# Side-chain swaps in an antibody Fv against a DUF2442 protein

The target, a DUF2442 domain-containing protein from Pseudomonadota: MHKHNIRQAKYHDGYKIFLGFDDGLKGIVDLKNFIFNNSFSAFKRLQDKNQFKNFILENHTLAWGNDLDLAPEFLYDLLKKTIKN

The starting Fv: VH: EVQLVESGGGLIQPGGSLRLSCAASGLIVSLKLMSWVRQAPGKGLEWVSVIYRDGDTDYADSVKGRFTISRDNSKNTLYLQMNSLRAEDTAVYYCARGLFSFDSWGQGTLVTVSS VL: DIQMTQSPSSLSASVGDRVTITCQASQDIYVLLNWYQQKPGKAPKLLIYDASNLHTGVPSRFSGSGSGTDFTFTISSLQPEDIATYYCQQGLNHTITFGQGTRLEIK

Structure prediction before any mutation:
Amino acid sequence: MHKHNIRQAKYHDGYKIFLGFDDGLKGIVDLKNFIFNNSFSAFKRLQDKNQFKNFILENHTLAWGNDLDLAPEFLYDLLKKTIKN
Amino acid sequence: EVQLVESGGGLIQPGGSLRLSCAASGLIVSLKLMSWVRQAPGKGLEWVSVIYRDGDTDYADSVKGRFTISRDNSKNTLYLQMNSLRAEDTAVYYCARGLFSFDSWGQGTLVTVSS
Amino acid sequence: DIQMTQSPSSLSASVGDRVTITCQASQDIYVLLNWYQQKPGKAPKLLIYDASNLHTGVPSRFSGSGSGTDFTFTISSLQPEDIATYYCQQGLNHTITFGQGTRLEIK
């Protein structure tokens, strides 16, 4: 299996984003735990909701500029765990 | 244009086995979430199973352990192997693209499980 | 499992009438609710996805609205070809569930 591509992303509320992938996987991911509980200092600015909701789709994934993005495989796996729970 | 054509339905006795096929065109089965959805005569719709792009699968509780979804990528075909069939498995079985919404459907194949 | 309660179970209406069907989920499903039309002897057809989005090729007299647990499907002016059973379906998790259906007939 090669990389997964995000076709659609829409801010929902809080730290939740609706994601749709090119294979039909879709739903809402909650990124709060990742943003507040990871050790990567580059993601700390996304704790500000105004910064968090100001994402774009870049290279078929979520990006916030300045080379800050999330691996599409991470988002895919997170979404798949959410829908299977 | 997406076309999904189911086949393999028929009359079978309880405890029997049957394999359904869904030949696809206008999409590549291995690149999409693909599902089976069934409808008992005069009843509503019931999701049965899904195969994910990575080959992972999920099943409705009513069929777990008895049904197996699979695909053959070289034939662009989805399968449903149905074992230990019961009267309550009697239904029209639809092949559908998706899981979270079903945006393409076949015309269905009837499975009748009866003595 | 997420229970989908659809109302009414059947209705009759005249050509030109506004028809409304409701669907209630047993838990918050955000906007992840779809509507299908099934004519007798045919496969279901997707009409509305994610509560309010019209699927390609679906006439504009069909619409949907709602979020959370309460959803509405509307036909603005009923046509003879709209005789069908209509189903809602939640798409929040992999354990997909449908409403029981609403059979629509012309008076």
């Amino acid at each position: 299996m090669h990389k997964h591509n995000i076709r659609q992303a829409k801010y929902h509320d809080g730290y939740k984003i609706f994601l749709g992938f090119d294979d039909g996987l879709k739903g809402i991911v909650d990124l709060k735990n990742f943003i507040f509980n990871n050790s990567f200092s580059a993601f700390k600015r996304l704790q500000d909701k105004n910064q968090f909701k100001n994402f774009i789709l870049e290279n078929h994934t979520l990006a916030w500029g300045n080379d800050l993005d999330l691996a599409p495989e991470f988002l895919y796996d997170l979404l798949k765990k959410t829908i299977k729970n | 244009e997406v076309q999904l054509v189911e086949s393999g339905g028929g009359l079978i006795q309880p405890g029997g086995s049957l394999r359904l096929s869904c030949a696809a065109s206008g999409l590549i089965v291995s690149l999409k979430l693909m599902s089976w959805v069934r409808q008992a005569p005069g009843k509503g719709l019931e999701w049965v199973s899904v195969i994910y792009r990575d080959g992972d699968t999920d099943y409705a509780d009513s069929v777990k352990g008895r049904f197996t979804i699979s695909r053959d990528n070289s034939k662009n075909t989805l399968y449903l192997q149905m074992n230990s069939l019961r009267a309550e498995d009697t239904a029209v079985y639809y092949c559908a693209r998706g899981l979270f919404s079903f945006d393409s459907w076949g015309q269905g194949t009837l499975v009748t499980v009866s003595s | 499992d997420i229970q989908m309660t659809q109302s009414p179970s059947s209705l009759s209406a005249s050509v030109g009438d506004r028809v409304t069907i409701t669907c209630q989920a047993s838990q918050d499903i955000y906007v992840l609710l779809n509507w299908y039309q099934q004519k007798p002897g045919k496969a279901p057809k997707l009409l509305i996805y994610d509560a309010s989005n019209l699927h390609t090729g679906v006439p504009s007299r069909f619409s949907g609205s709602g979020s959370g647990t309460d959803f509405t499907f509307t036909i603005s002016s009923l046509q003879p070809e709209d005789i069908a059973t209509y189903y809602c379906q939640q798409g929040l998790n992999h354990t997909i569930t449908f409403g029981q259906g609403t059979r629509l007939e012309i008076k």

Numbering is sequential along each chain, and binder residues carry a VH or VL label. Nothing here is measured in a lab: every structure and outcome is a computational prediction.

The site on the target spans a loop bearing Asp22 and Asp23, strands carrying His12, Phe18, Leu25 and Lys26, and a helix with Lys80, Ile83 and Lys84. VH starts against the loop and helix, reaching the strands at Leu25 and Lys26. VL lies along the strands and the helix's end.

## VH K32A + VL Y49L

This variant is predicted to bind less avidly than the starting design. VH Lys32 hydrogen-bonds to the target's Asp22 backbone and packs against Asp23, which alanine only grazes. Framework position VL 49 hardly reaches target Lys26 with either side chain. The lost loop contacts are a plausible cause, though the swaps are not separated.

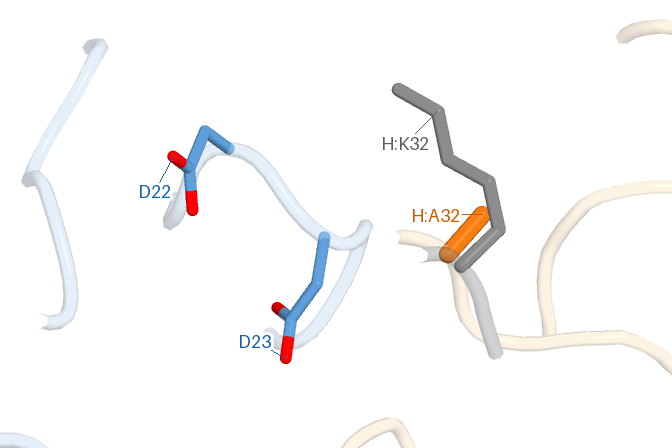
VH K32A beside Asp22 and Asp23, with the old side chain gray, the new one orange and target residues blue. The close-ups each come from a single predicted structure, whose polar contacts are dashed; the text goes by what most predictions agree on, which may be fewer bonds.

## VH D56W

With D56W, modelled binding drops sharply. VH Asp56, in CDR-H2, forms salt bridges with target Lys80 and Lys84, and with tryptophan there no reliable pose emerges. A bulky neutral ring probably makes a poor partner for two lysines that had a carboxylate between them.

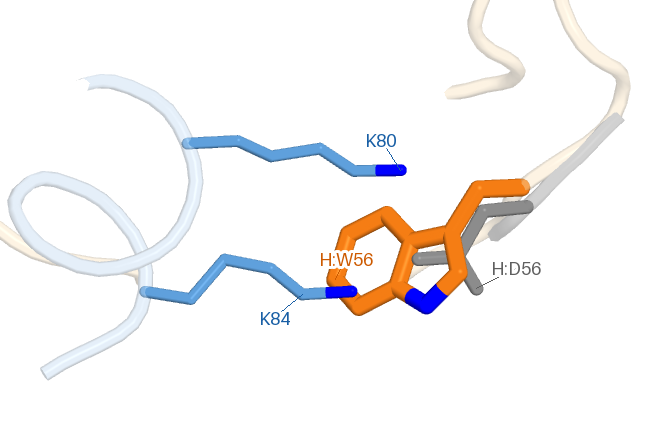
VH D56W laid onto the earlier design's pose, with target Lys80 and Lys84.

## VH L31M + F100P

Built from the starting design, this variant is the weaker predicted binder. VH Phe100, in CDR-H3, lies against target Leu25, Lys26 and Ile83, while proline retains only Lys26. VH 31 stays marginal, but VH Lys32 and Leu33 lose their hydrogen bonds to the acidic loop. New contacts with target Lys3 and Lys84 apparently fail to compensate.

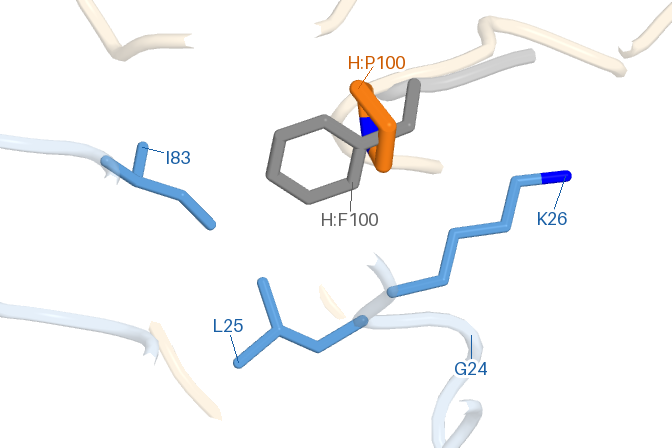
VH F100P with target Gly24, Leu25, Lys26 and Ile83.

## VL N93K + H94Y

This variant is expected to bind more tightly than the starting design. In CDR-L3, VL Asn93 only brushes target Ile83, whereas the longer lysine hydrogen-bonds to the backbone of Thr82 and Asn85. An amine suits the exposed carbonyls typical of a helix's end.

VL Tyr94 gives up one of histidine's hydrogen bonds to Ile83, keeps the backbone-to-backbone one, and packs on Ile83 as well as Lys84. Either swap could supply the gain, and both are carried forward.

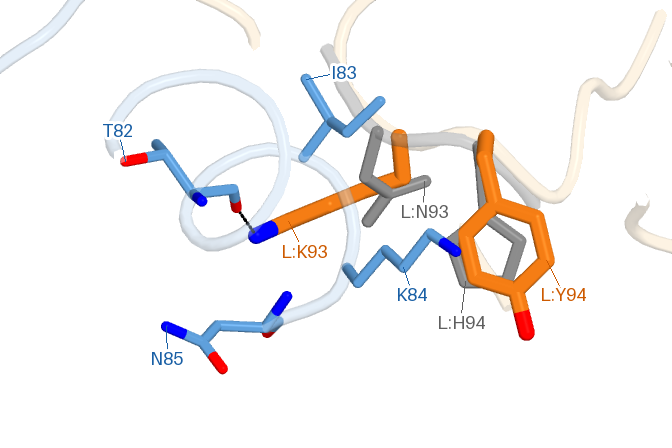
VL N93K + H94Y with target Thr82, Ile83, Lys84 and Asn85.

## VH L31S

Compared with the best design so far, L31S ranks about equally for predicted binding. Leucine and serine both sit at the fringe of target Asp23, as methionine did, so this CDR-H1 side chain seems to matter little. VH Leu31 stays.

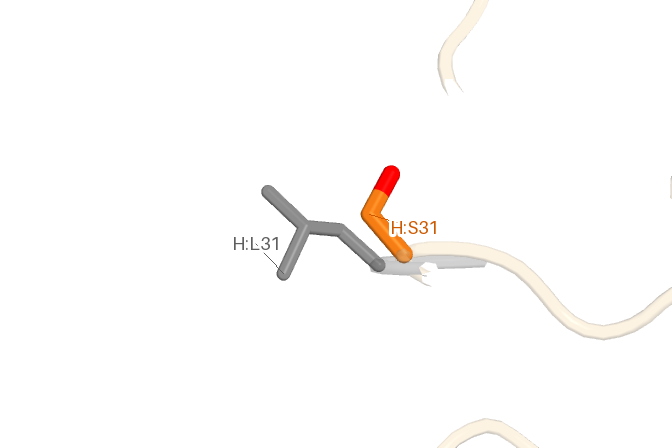
VH L31S, with no target residue near enough to draw.

## VL Y49G + L92G

This variant is predicted to bind far less avidly than the best design so far, and it has no dependable pose. VL Tyr49 only skims target Lys26, and VL Leu92 only skims Ile83, so direct contacts do not explain the loss. Glycines may remove support for the binding loops or make them too flexible.

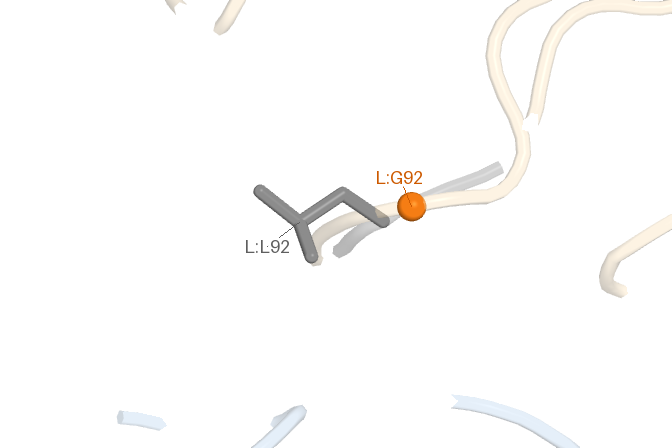
VL L92G, with no target residue near enough to draw.

## VH R53S

With R53S, modelled binding rises. In CDR-H2, VH Arg53 has a salt bridge to target Asp22 and a hydrogen bond to the Lys3 backbone. Serine gives up both, but hydrogen-bonds to Asp23 while still packing against it, and VH Tyr52 gains contact with Ile83.

A short polar side chain may let the loop seat better than a long, flexible one does, even at the price of a salt bridge. This swap is carried forward.

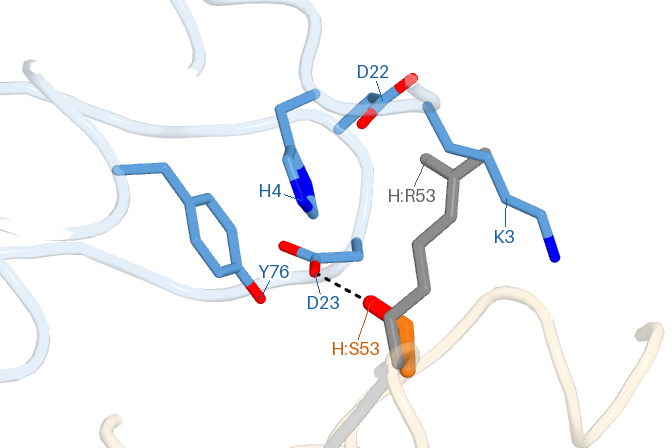
VH R53S among target Lys3, His4, Asp22, Asp23 and Tyr76.

## VH Y52M + VL K93L

Made from the best design so far, this variant is the weaker predicted binder. VH Tyr52 rests on target Lys80 and Ile83, but methionine keeps only Lys80. VL Leu93 touches Ile83 yet cannot donate lysine's hydrogen bonds to Thr82 and Asn85. The bridge from VH Asp56 to Lys84 also goes, so the hold on the helix appears to loosen at several points.

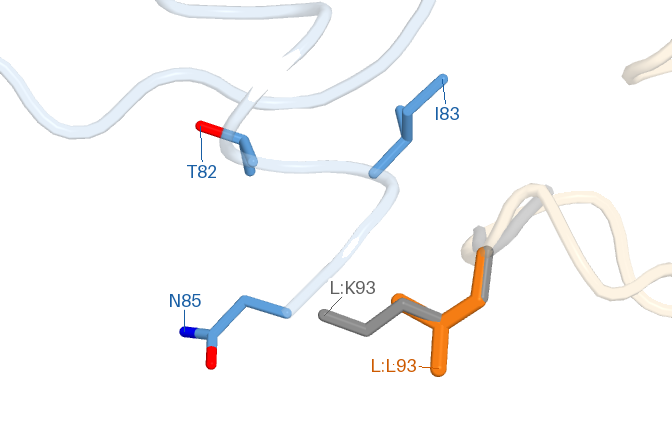
VL K93L with target Thr82, Ile83 and Asn85.

## VH D56Q + F100D

This variant is expected to bind much less tightly than the best design so far. VH Gln56 replaces the salt bridges to target Lys80 and Lys84 with a hydrogen bond to Lys80. VH Asp100 hydrogen-bonds to the Lys26 backbone but abandons Leu25 and Ile83. Removing charge near lysines and adding it near hydrophobic residues could both be costly.

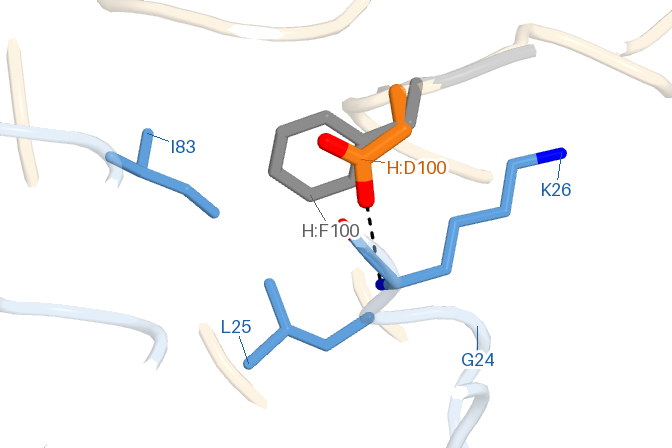
VH F100D with target Gly24, Leu25, Lys26 and Ile83.

## VH D56Y + F100W

Against the best design so far, this variant ranks far lower for predicted binding. No trustworthy pose is available to inspect. Tyrosine removes the charge facing target Lys80 and Lys84, and tryptophan enlarges the ring that lay on Leu25 and Ile83. Since D56W alone gave a similar loss, this result says little about tryptophan at VH 100.

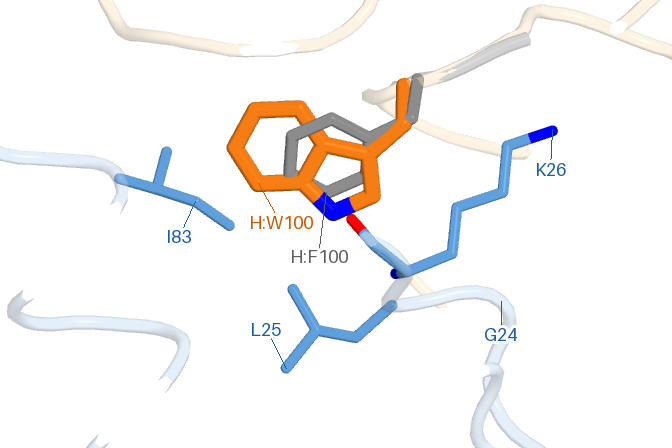
VH F100W with target Gly24, Leu25, Lys26 and Ile83.

## VH L33T + S101W

This variant is predicted to bind far less avidly than the best design so far. VH Leu33 packs along target Asp23, Gly24 and Leu25. Threonine keeps the backbone hydrogen bond to Asp23 and adds another, but loses that packing. VH Trp101 presses on Lys26, which serine scarcely reaches in this design, and the pose shifts. Lost hydrophobic cover, added bulk or both may be responsible.

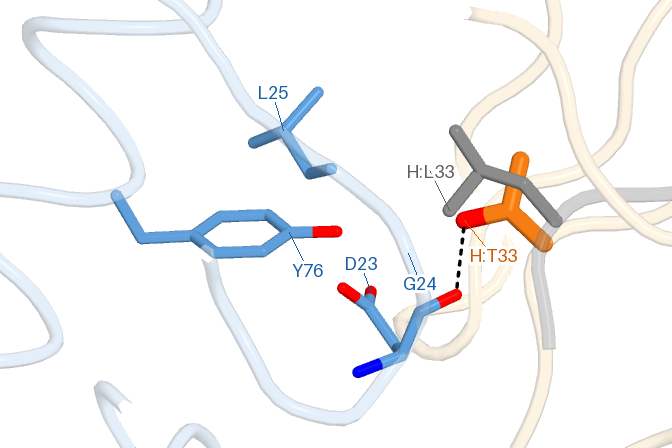
VH L33T with target Asp23, Gly24, Leu25 and Tyr76.

## VH K32Y + VL V31F

With this pair, modelled binding rises. VH Tyr32 trades lysine's hydrogen bond to the target's Asp22 backbone for packing on Asp23. In CDR-L1, VL Val31 has no lasting target contact, while phenylalanine reaches His12 and Phe18.

Laying a ring against those two rings is a reasonable source of gain, although neither swap is tested alone. Both are carried forward.

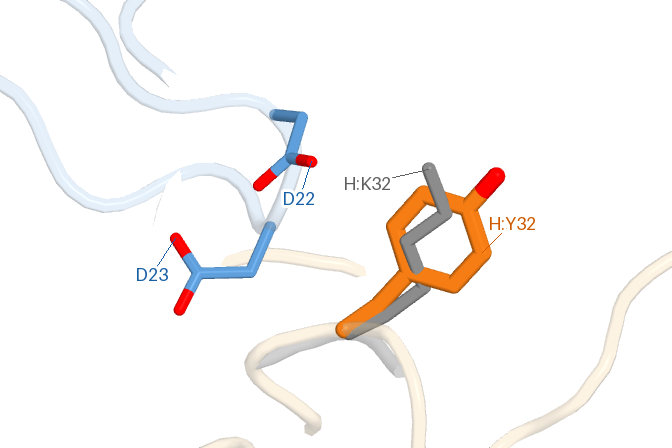
VH K32Y beside target Asp22 and Asp23.

## VH D54V + VL F31Q

Derived from the best design so far, this variant is the weaker predicted binder. VH Val54 touches target Tyr76 but forfeits aspartate's salt bridge to Lys80. VL Gln31 loses His12 and only grazes Phe18 and Ile28. Other VH contacts with Lys26, Lys80 and Lys84 also disappear. Both the lost charge and the lost ring probably contribute.

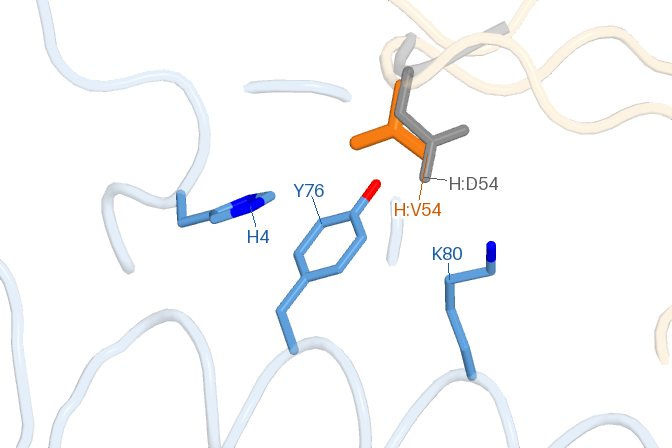
VH D54V with target His4, Tyr76 and Lys80.

## VL F31Y + L32P

This variant is expected to bind much less tightly than the best design so far. VL Tyr31 contacts target Lys10 instead of His12 and Phe18, while VL Pro32 still touches Phe18. Hydrogen bonds to target Lys16, Lys26 and Thr82 vanish elsewhere. Proline may reshape CDR-L1, so the tyrosine hydroxyl cannot be singled out.

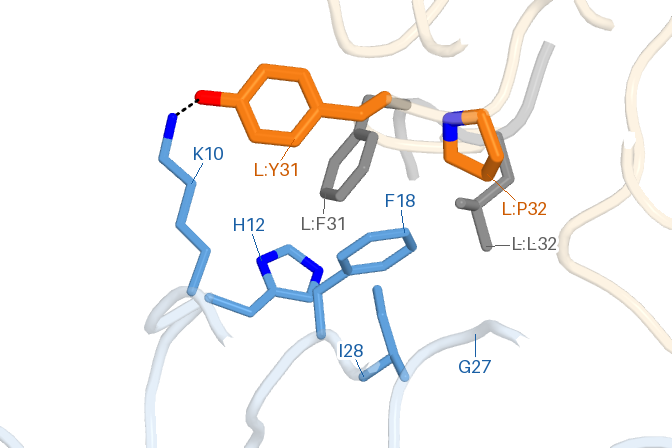
VL F31Y + L32P with target Lys10, His12, Phe18, Gly27 and Ile28.

## VH Y32L + Y52R

Set against the best design so far, this variant ranks far lower for predicted binding. VH Leu32 still packs on target Asp23. VH Arg52, however, replaces a ring resting on Lys80 with a positive charge close to Lys80 and Lys84, and VL Lys93 loses its hydrogen bond to Thr82. Repulsion is the likeliest explanation, though the leucine may contribute.

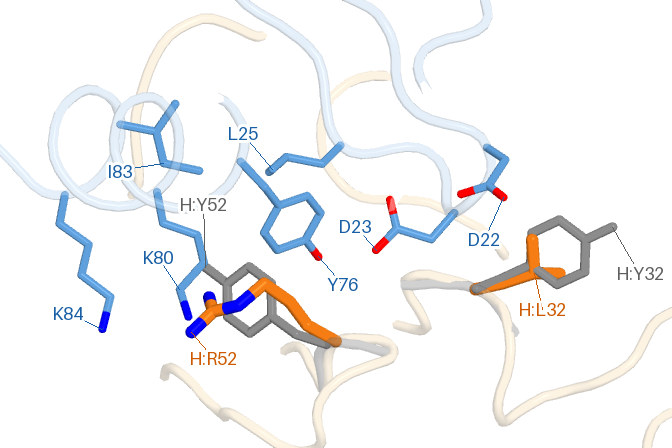
VH Y32L + Y52R with target residues including Asp23, Lys80 and Lys84.

## The final design

The best design overall carries VH K32Y + R53S and VL V31F + N93K + H94Y. It is predicted to bind far better than the start, with a confidently modelled interface.

Its sequence: VH: EVQLVESGGGLIQPGGSLRLSCAASGLIVSLYLMSWVRQAPGKGLEWVSVIYSDGDTDYADSVKGRFTISRDNSKNTLYLQMNSLRAEDTAVYYCARGLFSFDSWGQGTLVTVSS VL: DIQMTQSPSSLSASVGDRVTITCQASQDIYFLLNWYQQKPGKAPKLLIYDASNLHTGVPSRFSGSGSGTDFTFTISSLQPEDIATYYCQQGLKYTITFGQGTRLEIK

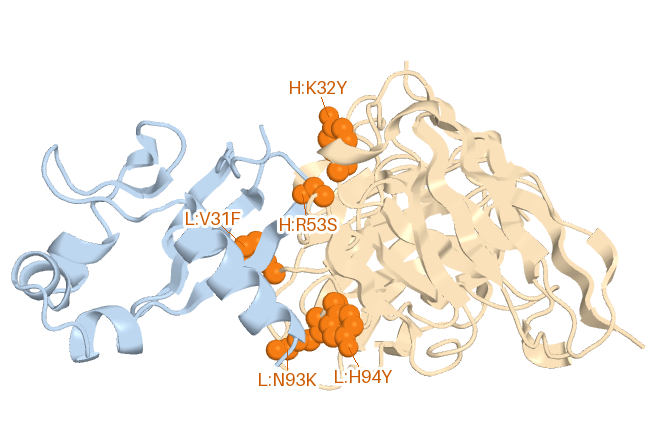
The whole final complex, with the target pale blue, the binder pale orange and side chains that differ from the start as orange spheres.

## What this target wants

At the helix, the predictions favor aspartates at VH 54, 56 and 58 facing Lys80 and Lys84, with VH Tyr52 alongside. At its end, they favor a long hydrogen-bond donor at VL 93 and tyrosine at VL 94 against Ile83.

On the strands, the favored design covers Leu25 with hydrophobic VH Leu33 and Phe100, and meets His12, Phe18 and Ile28 with VL Tyr30, Phe31 and Leu32. Small VH Ser101 and acidic VL Asp50 engage Lys26. At Asp23, the predictions favor a short polar residue at VH 53 and accommodate tyrosine at VH 32.

The clearest thing to avoid is replacing VH Asp56 with a bulky neutral residue. Paired swaps also argue, less directly, against positive charge at VH 52, loss of the VH 100 ring, bulk at VH 101, proline at VL 32 and glycines at VL 49 and 92.